# Designing a minibinder for MORN repeat-containing protein 4

The target is MORN repeat-containing protein 4 from Anthoathecata, or possibly one domain of it.

Target sequence: MSEGSRNRETYTYPEGDTYEGEWSEEGKKHGAGILKFSDGTTYEGRFTHGLFSGCGVLNFADGAVYKGEFSQGVFNGFGVYVRSDQLKYEGAFKNGRPDGPGIITFPDGKHGNPRQEGFWEGTKLIRRERVKHAQTMARQCAKRASSQTTT

Its site is a surface of strands and loops, rich in aromatic and aliphatic side chains and dotted with charges. The binder has 65 residues.

Starting binder: MSEEEKGLTPEELERVKRVVREIREKYSPEEIEENRNRFFVAYYEEFFLKSSNPKAGRLFMKLLQ

A model of the two together, with the target as the first chain:
Amino acid sequence: MSEGSRNRETYTYPEGDTYEGEWSEEGKKHGAGILKFSDGTTYEGRFTHGLFSGCGVLNFADGAVYKGEFSQGVFNGFGVYVRSDQLKYEGAFKNGRPDGPGIITFPDGKHGNPRQEGFWEGTKLIRRERVKHAQTMARQCAKRASSQTTT
Amino acid sequence: MSEEEKGLTPEELERVKRVVREIREKYSPEEIEENRNRFFVAYYEEFFLKSSNPKAGRLFMKLLQ
């Protein structure tokens, strides 16, 4: 048995959560992995020091989905968030929430303007502006996150 | 008083502190560190998405250190 070698293995936490993936030498979730919460929420992607990092996919128990970048356990960077009712935000996230350029798309187009485009702080549109670059980056990060989970 | 606390209304601050206190009553410091991802997920909507103040989520995660 090599103490410096880490293999993927399934671990079950006391709360019923499970982890399958890589581990650091310090015994923290690290590298690629899948964390399944007992409530049905799942994360598939990268970990650093036990926390969500890099690109990943988080499936909330209520059906909402985030695909994109994480830092220190929270959404940070570019990503796509789809709410359980199919309302979609594509754009920048900072400290776990929409913050920066992004676009909201309504699921059925019955809301006068089916998209709202501009600079966001959480659920508030602070100013209207073109955000095509941020949308493109969000979609690219979401695609990268999803391609990691298909393997 | 931290910078995050200064930016919250009294009601927002009390809610964050109450939730953290309840977590600390149930979990040891080691368990909290192992479950940071769980707490982000559990309180995402309230403290990160729907909060009018961007500092609520930061304070929540900071107080769980």

All structures and outcomes here are computed predictions; none comes from an experiment.

The binder's third helix supplies most of the starting contacts, including those with target Phe52, Phe60, Phe75 and Tyr81. The following loop and helix reach target Arg97 and Asn95. Each step mutates only the binder and is compared with the baseline, the best design so far.

## Step 1

What happens with leucine in place of Glu33, phenylalanine in place of Leu49 and tryptophan in place of Pro54?

Result: The variant is superior by the score and becomes the baseline. Phe49 keeps leucine's contacts with target Tyr81, Pro98 and Thr123 and adds Arg83, perhaps through its greater reach. Trp54 rests on target Arg97 as proline did, and Leu33 has no steady partner. Binder Tyr44 gains a hydrogen bond to the target's Gly96 backbone. No single mutation can be credited.

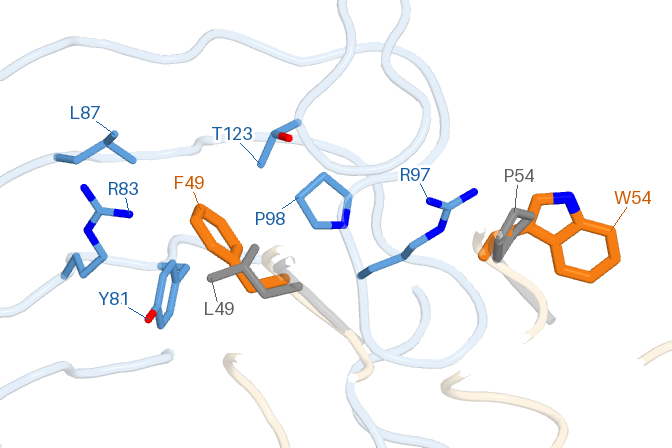
Phenylalanine in place of Leu49 and tryptophan in place of Pro54 near target Tyr81, Arg83 and Arg97, with old side chains gray, new ones orange and target residues blue. Throughout, dashed lines are the polar contacts of just the one model drawn; the discussion ignores those that don't recur across predictions.

## Step 2

How does the binder fare with histidine in place of Arg38, tryptophan in place of Tyr44 and aspartate in place of Asn53?

Result: The combination is predicted to be strongly deleterious, and no reliable complex emerges. Arg38 formed a salt bridge with target Asp17, which a shorter, mostly uncharged histidine is unlikely to replace. The other mutations may also contribute.

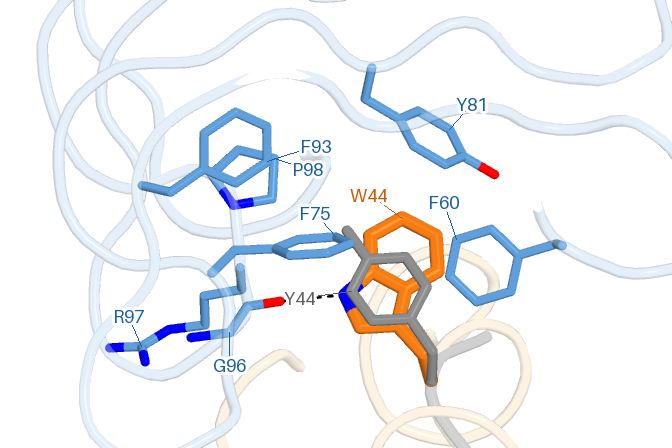
Tryptophan in place of Tyr44, near target Phe60, Phe75 and Tyr81.

## Step 3

What follows from phenylalanine in place of Arg36, aspartate in place of Asn37 and asparagine in place of Phe40?

Result: This design is far inferior by the score, and its placement is uncertain. Asn37 hydrogen-bonded to the backbone of target Gly50 and Phe52, while Phe40 covered target Val74, Phe75 and Gly96. Aspartate lacks asparagine's donor group, and Asn40 offers little nonpolar surface, so both are plausible causes.

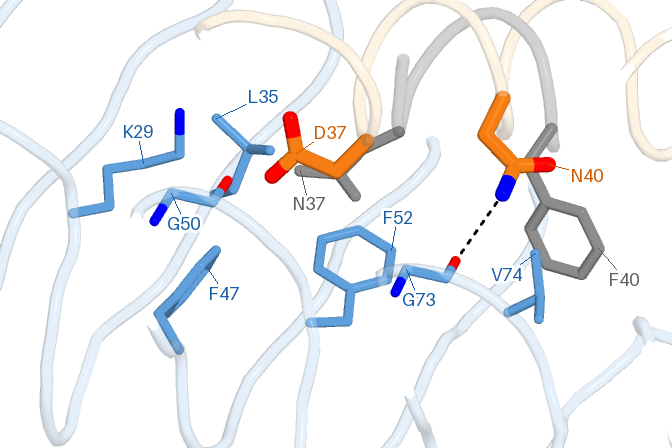
Aspartate in place of Asn37 and asparagine in place of Phe40, near target Gly50, Phe52 and Val74.

## Step 4

What comes of lysine in place of Glu31 and proline in place of Trp54?

Result: The pair is predicted to be beneficial and enters the baseline. Lys31 only brushes target Pro14, where glutamate had no steady contact. The restored Pro54 still meets target Arg97. Binder Arg58 picks up target Asn95, and binder Glu45 no longer sits close to the like-charged target Asp62, which may help.

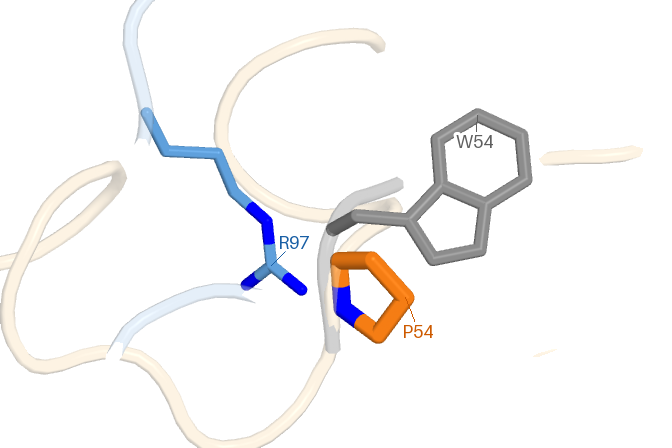
Proline in place of Trp54, beside target Arg97.

## Step 5

What is the effect of methionine in place of Arg36, leucine in place of Phe40 and tryptophan in place of Pro54?

Result: By the score, the variant is far inferior, with no dependable binding position. Arg36 only grazed target Leu51 and Gln72, so losing Phe40's broad ring is the more visible suspect, though nothing here isolates it.

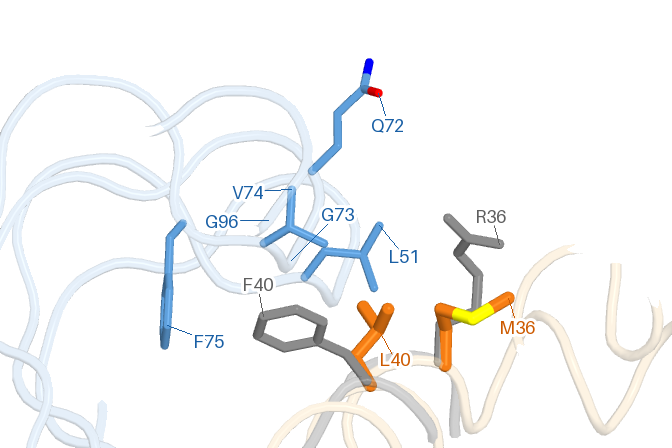
Leucine in place of Phe40 and methionine in place of Arg36, near target Leu51, Val74 and Phe75.

## Step 6

What about glutamate in place of Leu33 and leucine in place of Phe49?

Result: These reversions are predicted to be deleterious. Glu33 just reaches target Lys28, and Leu49 keeps phenylalanine's three target partners, Tyr81, Pro98 and Thr123. Binder Glu45 loses a hydrogen bond to target Tyr81, which may account for some of the decline.

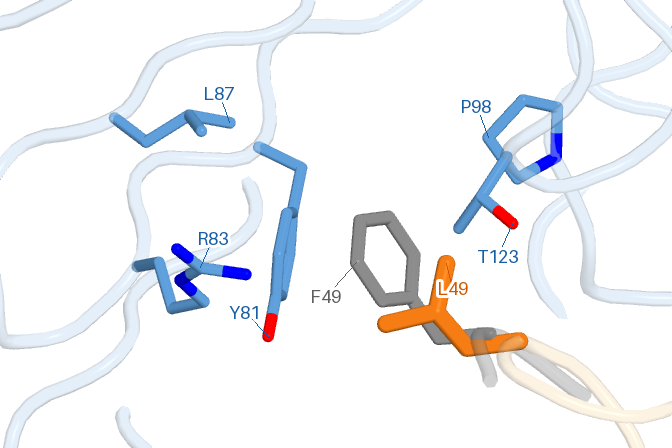
Leucine in place of Phe49, near target Tyr81, Pro98 and Thr123.

## Step 7

What happens with leucine in place of Phe40, lysine in place of Ala42 and tryptophan in place of Pro54?

Result: The design is far inferior by the score. Leu40 meets target Gly73 instead of Val74, Phe75 and Gly96, suggesting that it cannot cover the ring's patch. Position 42 still has no steady contact, and Trp54 stays on target Arg97.

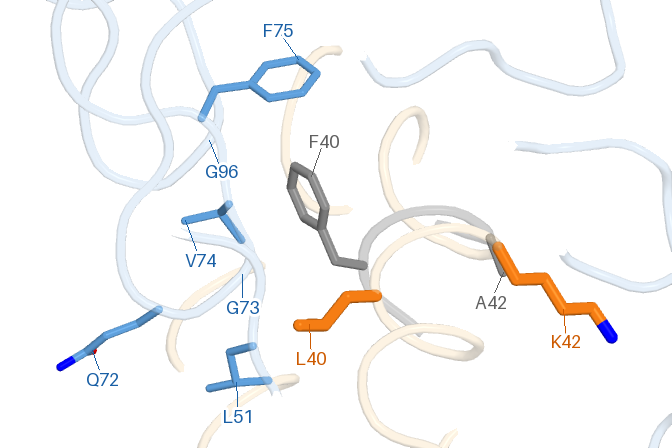
Leucine in place of Phe40 and lysine in place of Ala42, with target Gly73, Val74, Phe75 and Gly96.

## Step 8

How do methionine in place of Arg36 and leucine in place of Phe49 fare?

Result: Together they are predicted to be strongly deleterious, leaving the complex ill-defined. Leu49 allowed a defined complex in step 6, whereas all three variants lacking Arg36 have lost it. The arginine therefore seems important, although its faint contacts do not explain why.

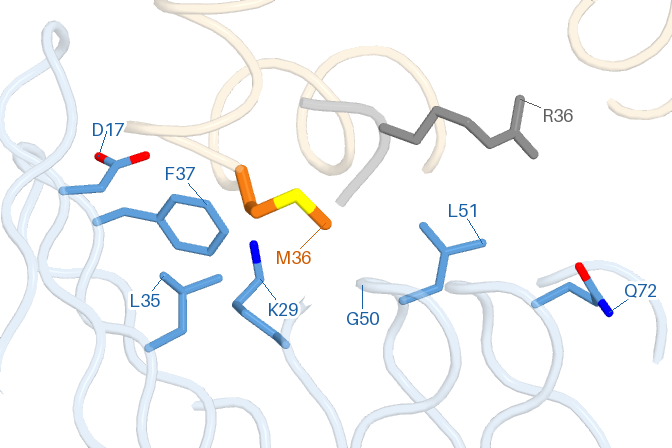
Methionine in place of Arg36 near target Leu51 and Gln72, with the variant laid onto the earlier design's pose.

## Step 9

What follows from leucine in place of Phe49 and valine in place of Pro54?

Result: The score marks this variant as far inferior. Leu49 retains target Tyr81 but loses Pro98 and Thr123, while Val54 stays against target Arg97. Binder Glu45 loses its hydrogen bond and approaches target Asp62, so thinner packing and charge repulsion may both contribute.

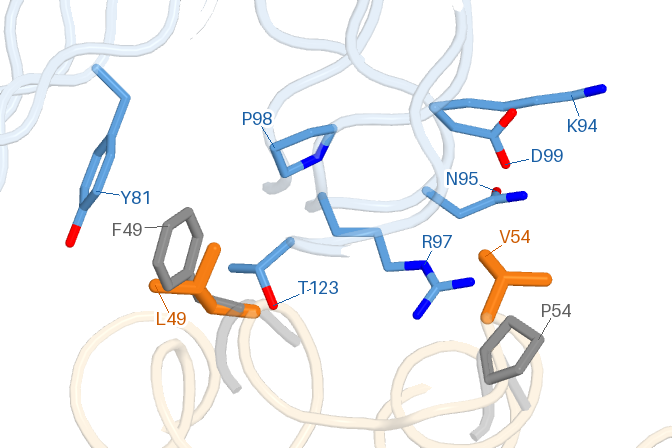
Leucine in place of Phe49 and valine in place of Pro54, near target Tyr81, Arg97 and Pro98.

## Step 10

What comes of serine in place of Val41 and phenylalanine in place of Tyr44?

Result: The predicted effect is strongly deleterious. Val41 nestled among target Phe37, Thr41, Phe52, Leu58 and Phe60; small, polar serine only skims this patch. Phe44 keeps tyrosine's aromatic partners, making lost packing at 41 the likelier cause.

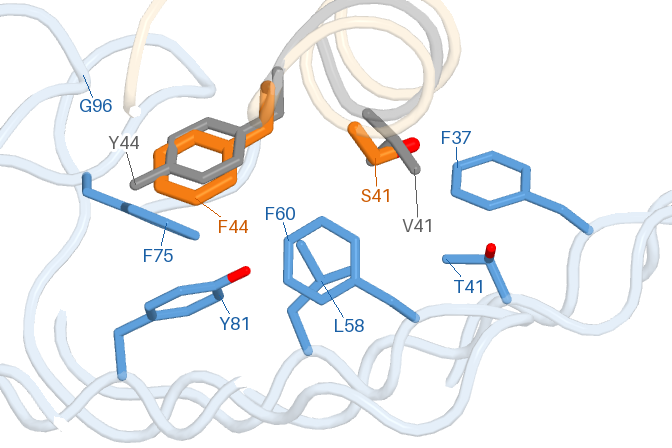
Phenylalanine in place of Tyr44 and serine in place of Val41, near target Phe37, Leu58, Phe60 and Phe75.

## Step 11

What about histidine in place of Phe40 and proline in place of Arg58?

Result: This pair is far inferior by the score. His40 keeps phenylalanine's partners but is more polar. Pro58 largely gives up arginine's contact with target Asn95 and may distort the fourth helix. Binder Val41 also loses target Phe52.

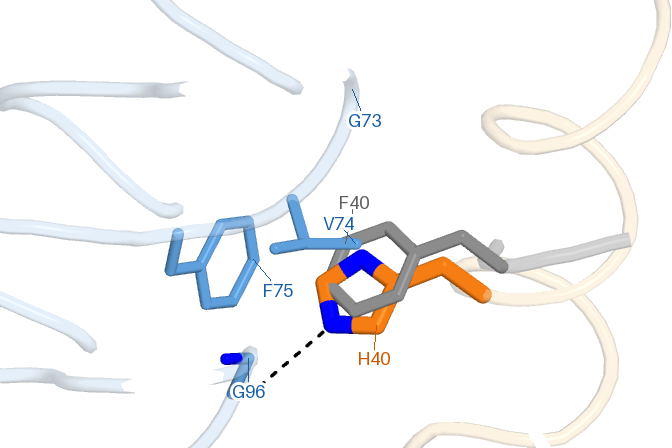
Histidine in place of Phe40, near target Val74, Phe75 and Gly96.

## Step 12

What is the effect of proline in place of Tyr44 and tyrosine in place of Arg58?

Result: The mutations are predicted to be strongly deleterious, and the binder cannot be placed reliably. Proline removes the ring that lay against target Phe60, Phe75 and Tyr81. Lacking a backbone amide hydrogen, it probably also disrupts the main binding helix.

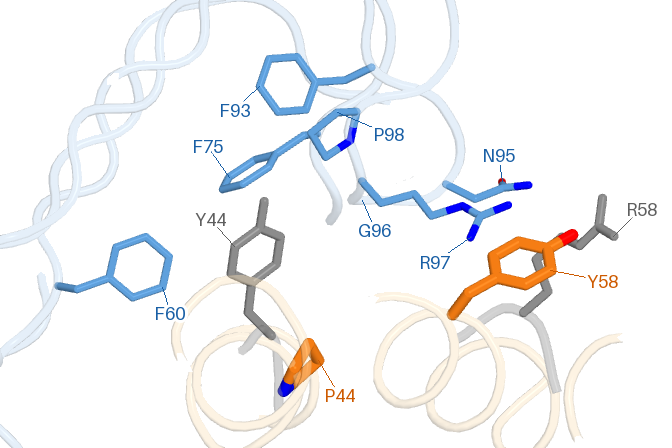
Proline in place of Tyr44 and tyrosine in place of Arg58, near target Phe60, Phe75 and Asn95.

## Step 13

What happens with lysine in place of Arg38 and lysine in place of Glu45?

Result: The variant is far inferior by the score. Lys38 preserves the salt bridge to target Asp17, and Lys45 trades a hydrogen bond with target Tyr81 for a salt bridge with Asp62. A backbone hydrogen bond to target Arg97 shifts from binder Ser51 to Pro54. These contacts do not readily explain so large a drop.

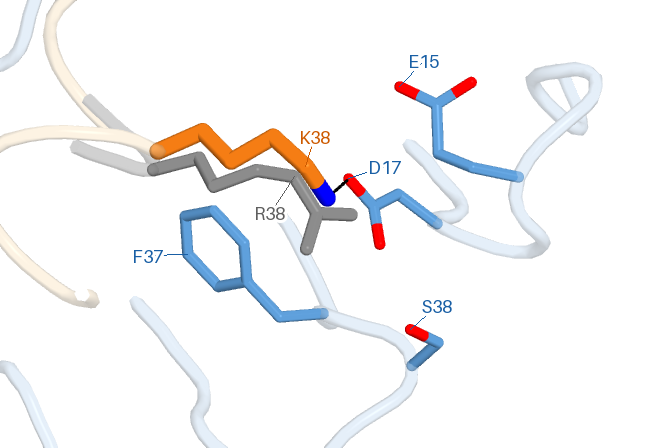
Lysine in place of Arg38, near target Asp17 and Phe37.

## Step 14

How does the binder fare with glutamine in place of Glu45 and tyrosine in place of Ser51?

Result: A strongly deleterious effect is predicted. Gln45 loses the hydrogen bond to target Tyr81, and Tyr51 loses serine's backbone hydrogen bond to target Arg97. The bulky ring may reposition the binder's loop.

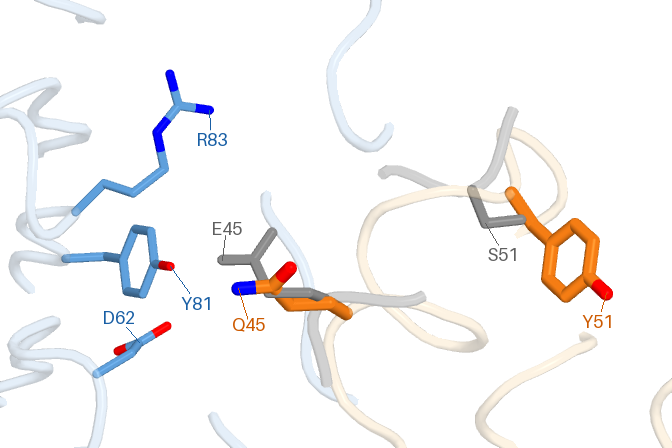
Glutamine in place of Glu45 and tyrosine in place of Ser51, with target Asp62, Tyr81 and Arg83.

## Step 15

What follows from tryptophan in place of Tyr44 and leucine in place of Phe49?

Result: The design is superior by the score and becomes the baseline. Trp44 keeps target Phe60, Phe75 and Tyr81 and adds a hydrogen bond to the Gly96 backbone, presumably through its ring NH. Leu49 holds target Pro98 and Thr123 but releases Tyr81, as does binder Glu45. Earlier returns to Leu49 all accompanied declines, which points toward tryptophan or the pairing. It also suggests that Trp44 alone does not explain step 2.

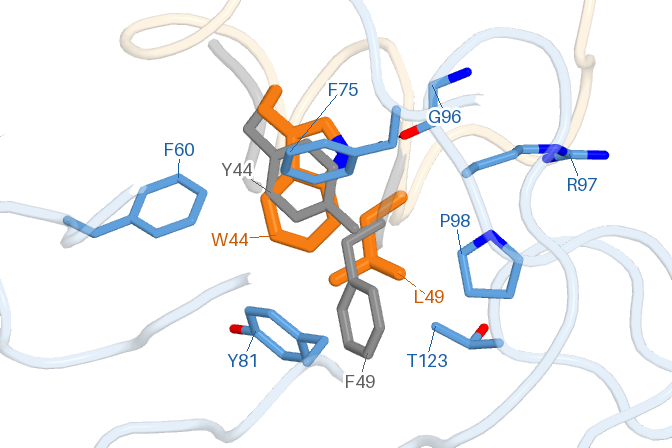
Tryptophan in place of Tyr44 and leucine in place of Phe49, near target Phe60, Phe75, Gly96 and Pro98.

## Step 16

What comes of tyrosine in place of Phe40 and tyrosine in place of Arg58?

Result: The pair is predicted to be deleterious. Tyr40 keeps the ring's packing and adds hydrogen bonds to the backbone of target Phe75 and Gly96, while Tyr58 loses target Asn95. That loss, or the cost of burying a hydroxyl, may outweigh the new bonds.

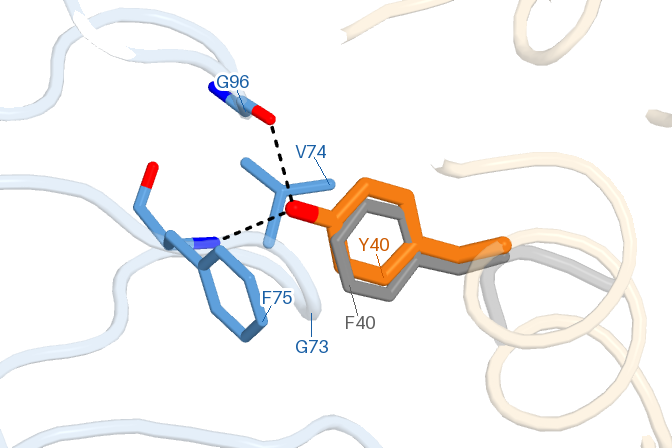
Tyrosine in place of Phe40, near target Val74, Phe75 and Gly96.

## Step 17

What about arginine in place of Lys6 and tyrosine in place of Trp44?

Result: By the score, this design is far inferior. Tyr44 keeps the aromatic contacts but loses the bond to target Gly96, and binder Glu45 nears target Asp62 again. Neither residue at 6 contacts the target steadily, so the drop probably reflects losing tryptophan.

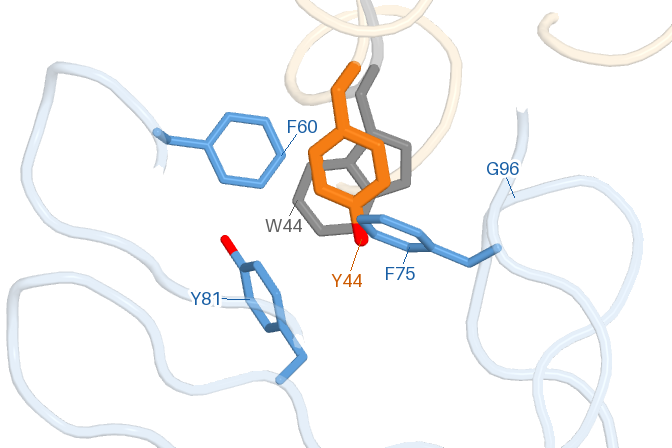
Tyrosine in place of Trp44, near target Phe60, Phe75, Tyr81 and Gly96.

## Step 18

What is the effect of aspartate in place of Glu34, tyrosine in place of Arg38 and isoleucine in place of Leu49?

Result: The combination is predicted to be strongly deleterious. Asp34 gains a salt bridge with target Lys28, but Tyr38 forfeits the one with target Asp17. Ile49 only grazes target Pro98 and Thr123, and binder Asn35 loses its hydrogen bond to target Glu15. The losses apparently dominate.

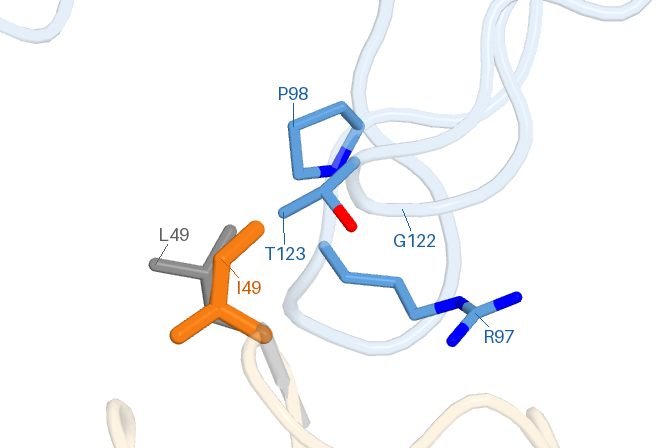
Isoleucine in place of Leu49, near target Pro98 and Thr123.

## The final design

The best design comes from step 15. It carries lysine in place of Glu31, leucine in place of Glu33 and tryptophan in place of Tyr44. It is far superior to the start by the score, and its interface is predicted with confidence.

Final binder: MSEEEKGLTPEELERVKRVVREIREKYSPEKILENRNRFFVAYWEEFFLKSSNPKAGRLFMKLLQ

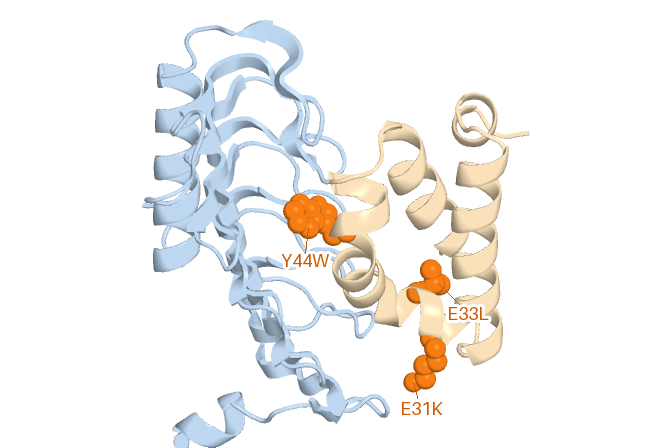
The final complex, with the target pale blue, the binder pale orange and side chains that differ from the start as orange spheres.

## What this target wants

The predictions favor a helix with a nonpolar center: phenylalanine at binder position 40 against target Val74, Phe75 and Gly96, valine at 41 against target Phe52, Leu58 and Phe60, and tryptophan at 44, combining aromatic packing with a hydrogen bond to target Gly96. Alongside that tryptophan, leucine at 49 covers target Pro98 and Thr123.

Around this center, they favor binder Asn37 bonding to the target backbone, Arg38 pairing with target Asp17, Ser51 and Pro54 meeting target Arg97, and Arg58 meeting target Asn95. Binder Arg36 appears worth keeping despite its sparse contacts.

They disfavor smaller or more polar side chains at 40 and 41, new prolines within the binding helices, and loss of the positive charge at 38. Because every step combines mutations, these preferences remain inferences.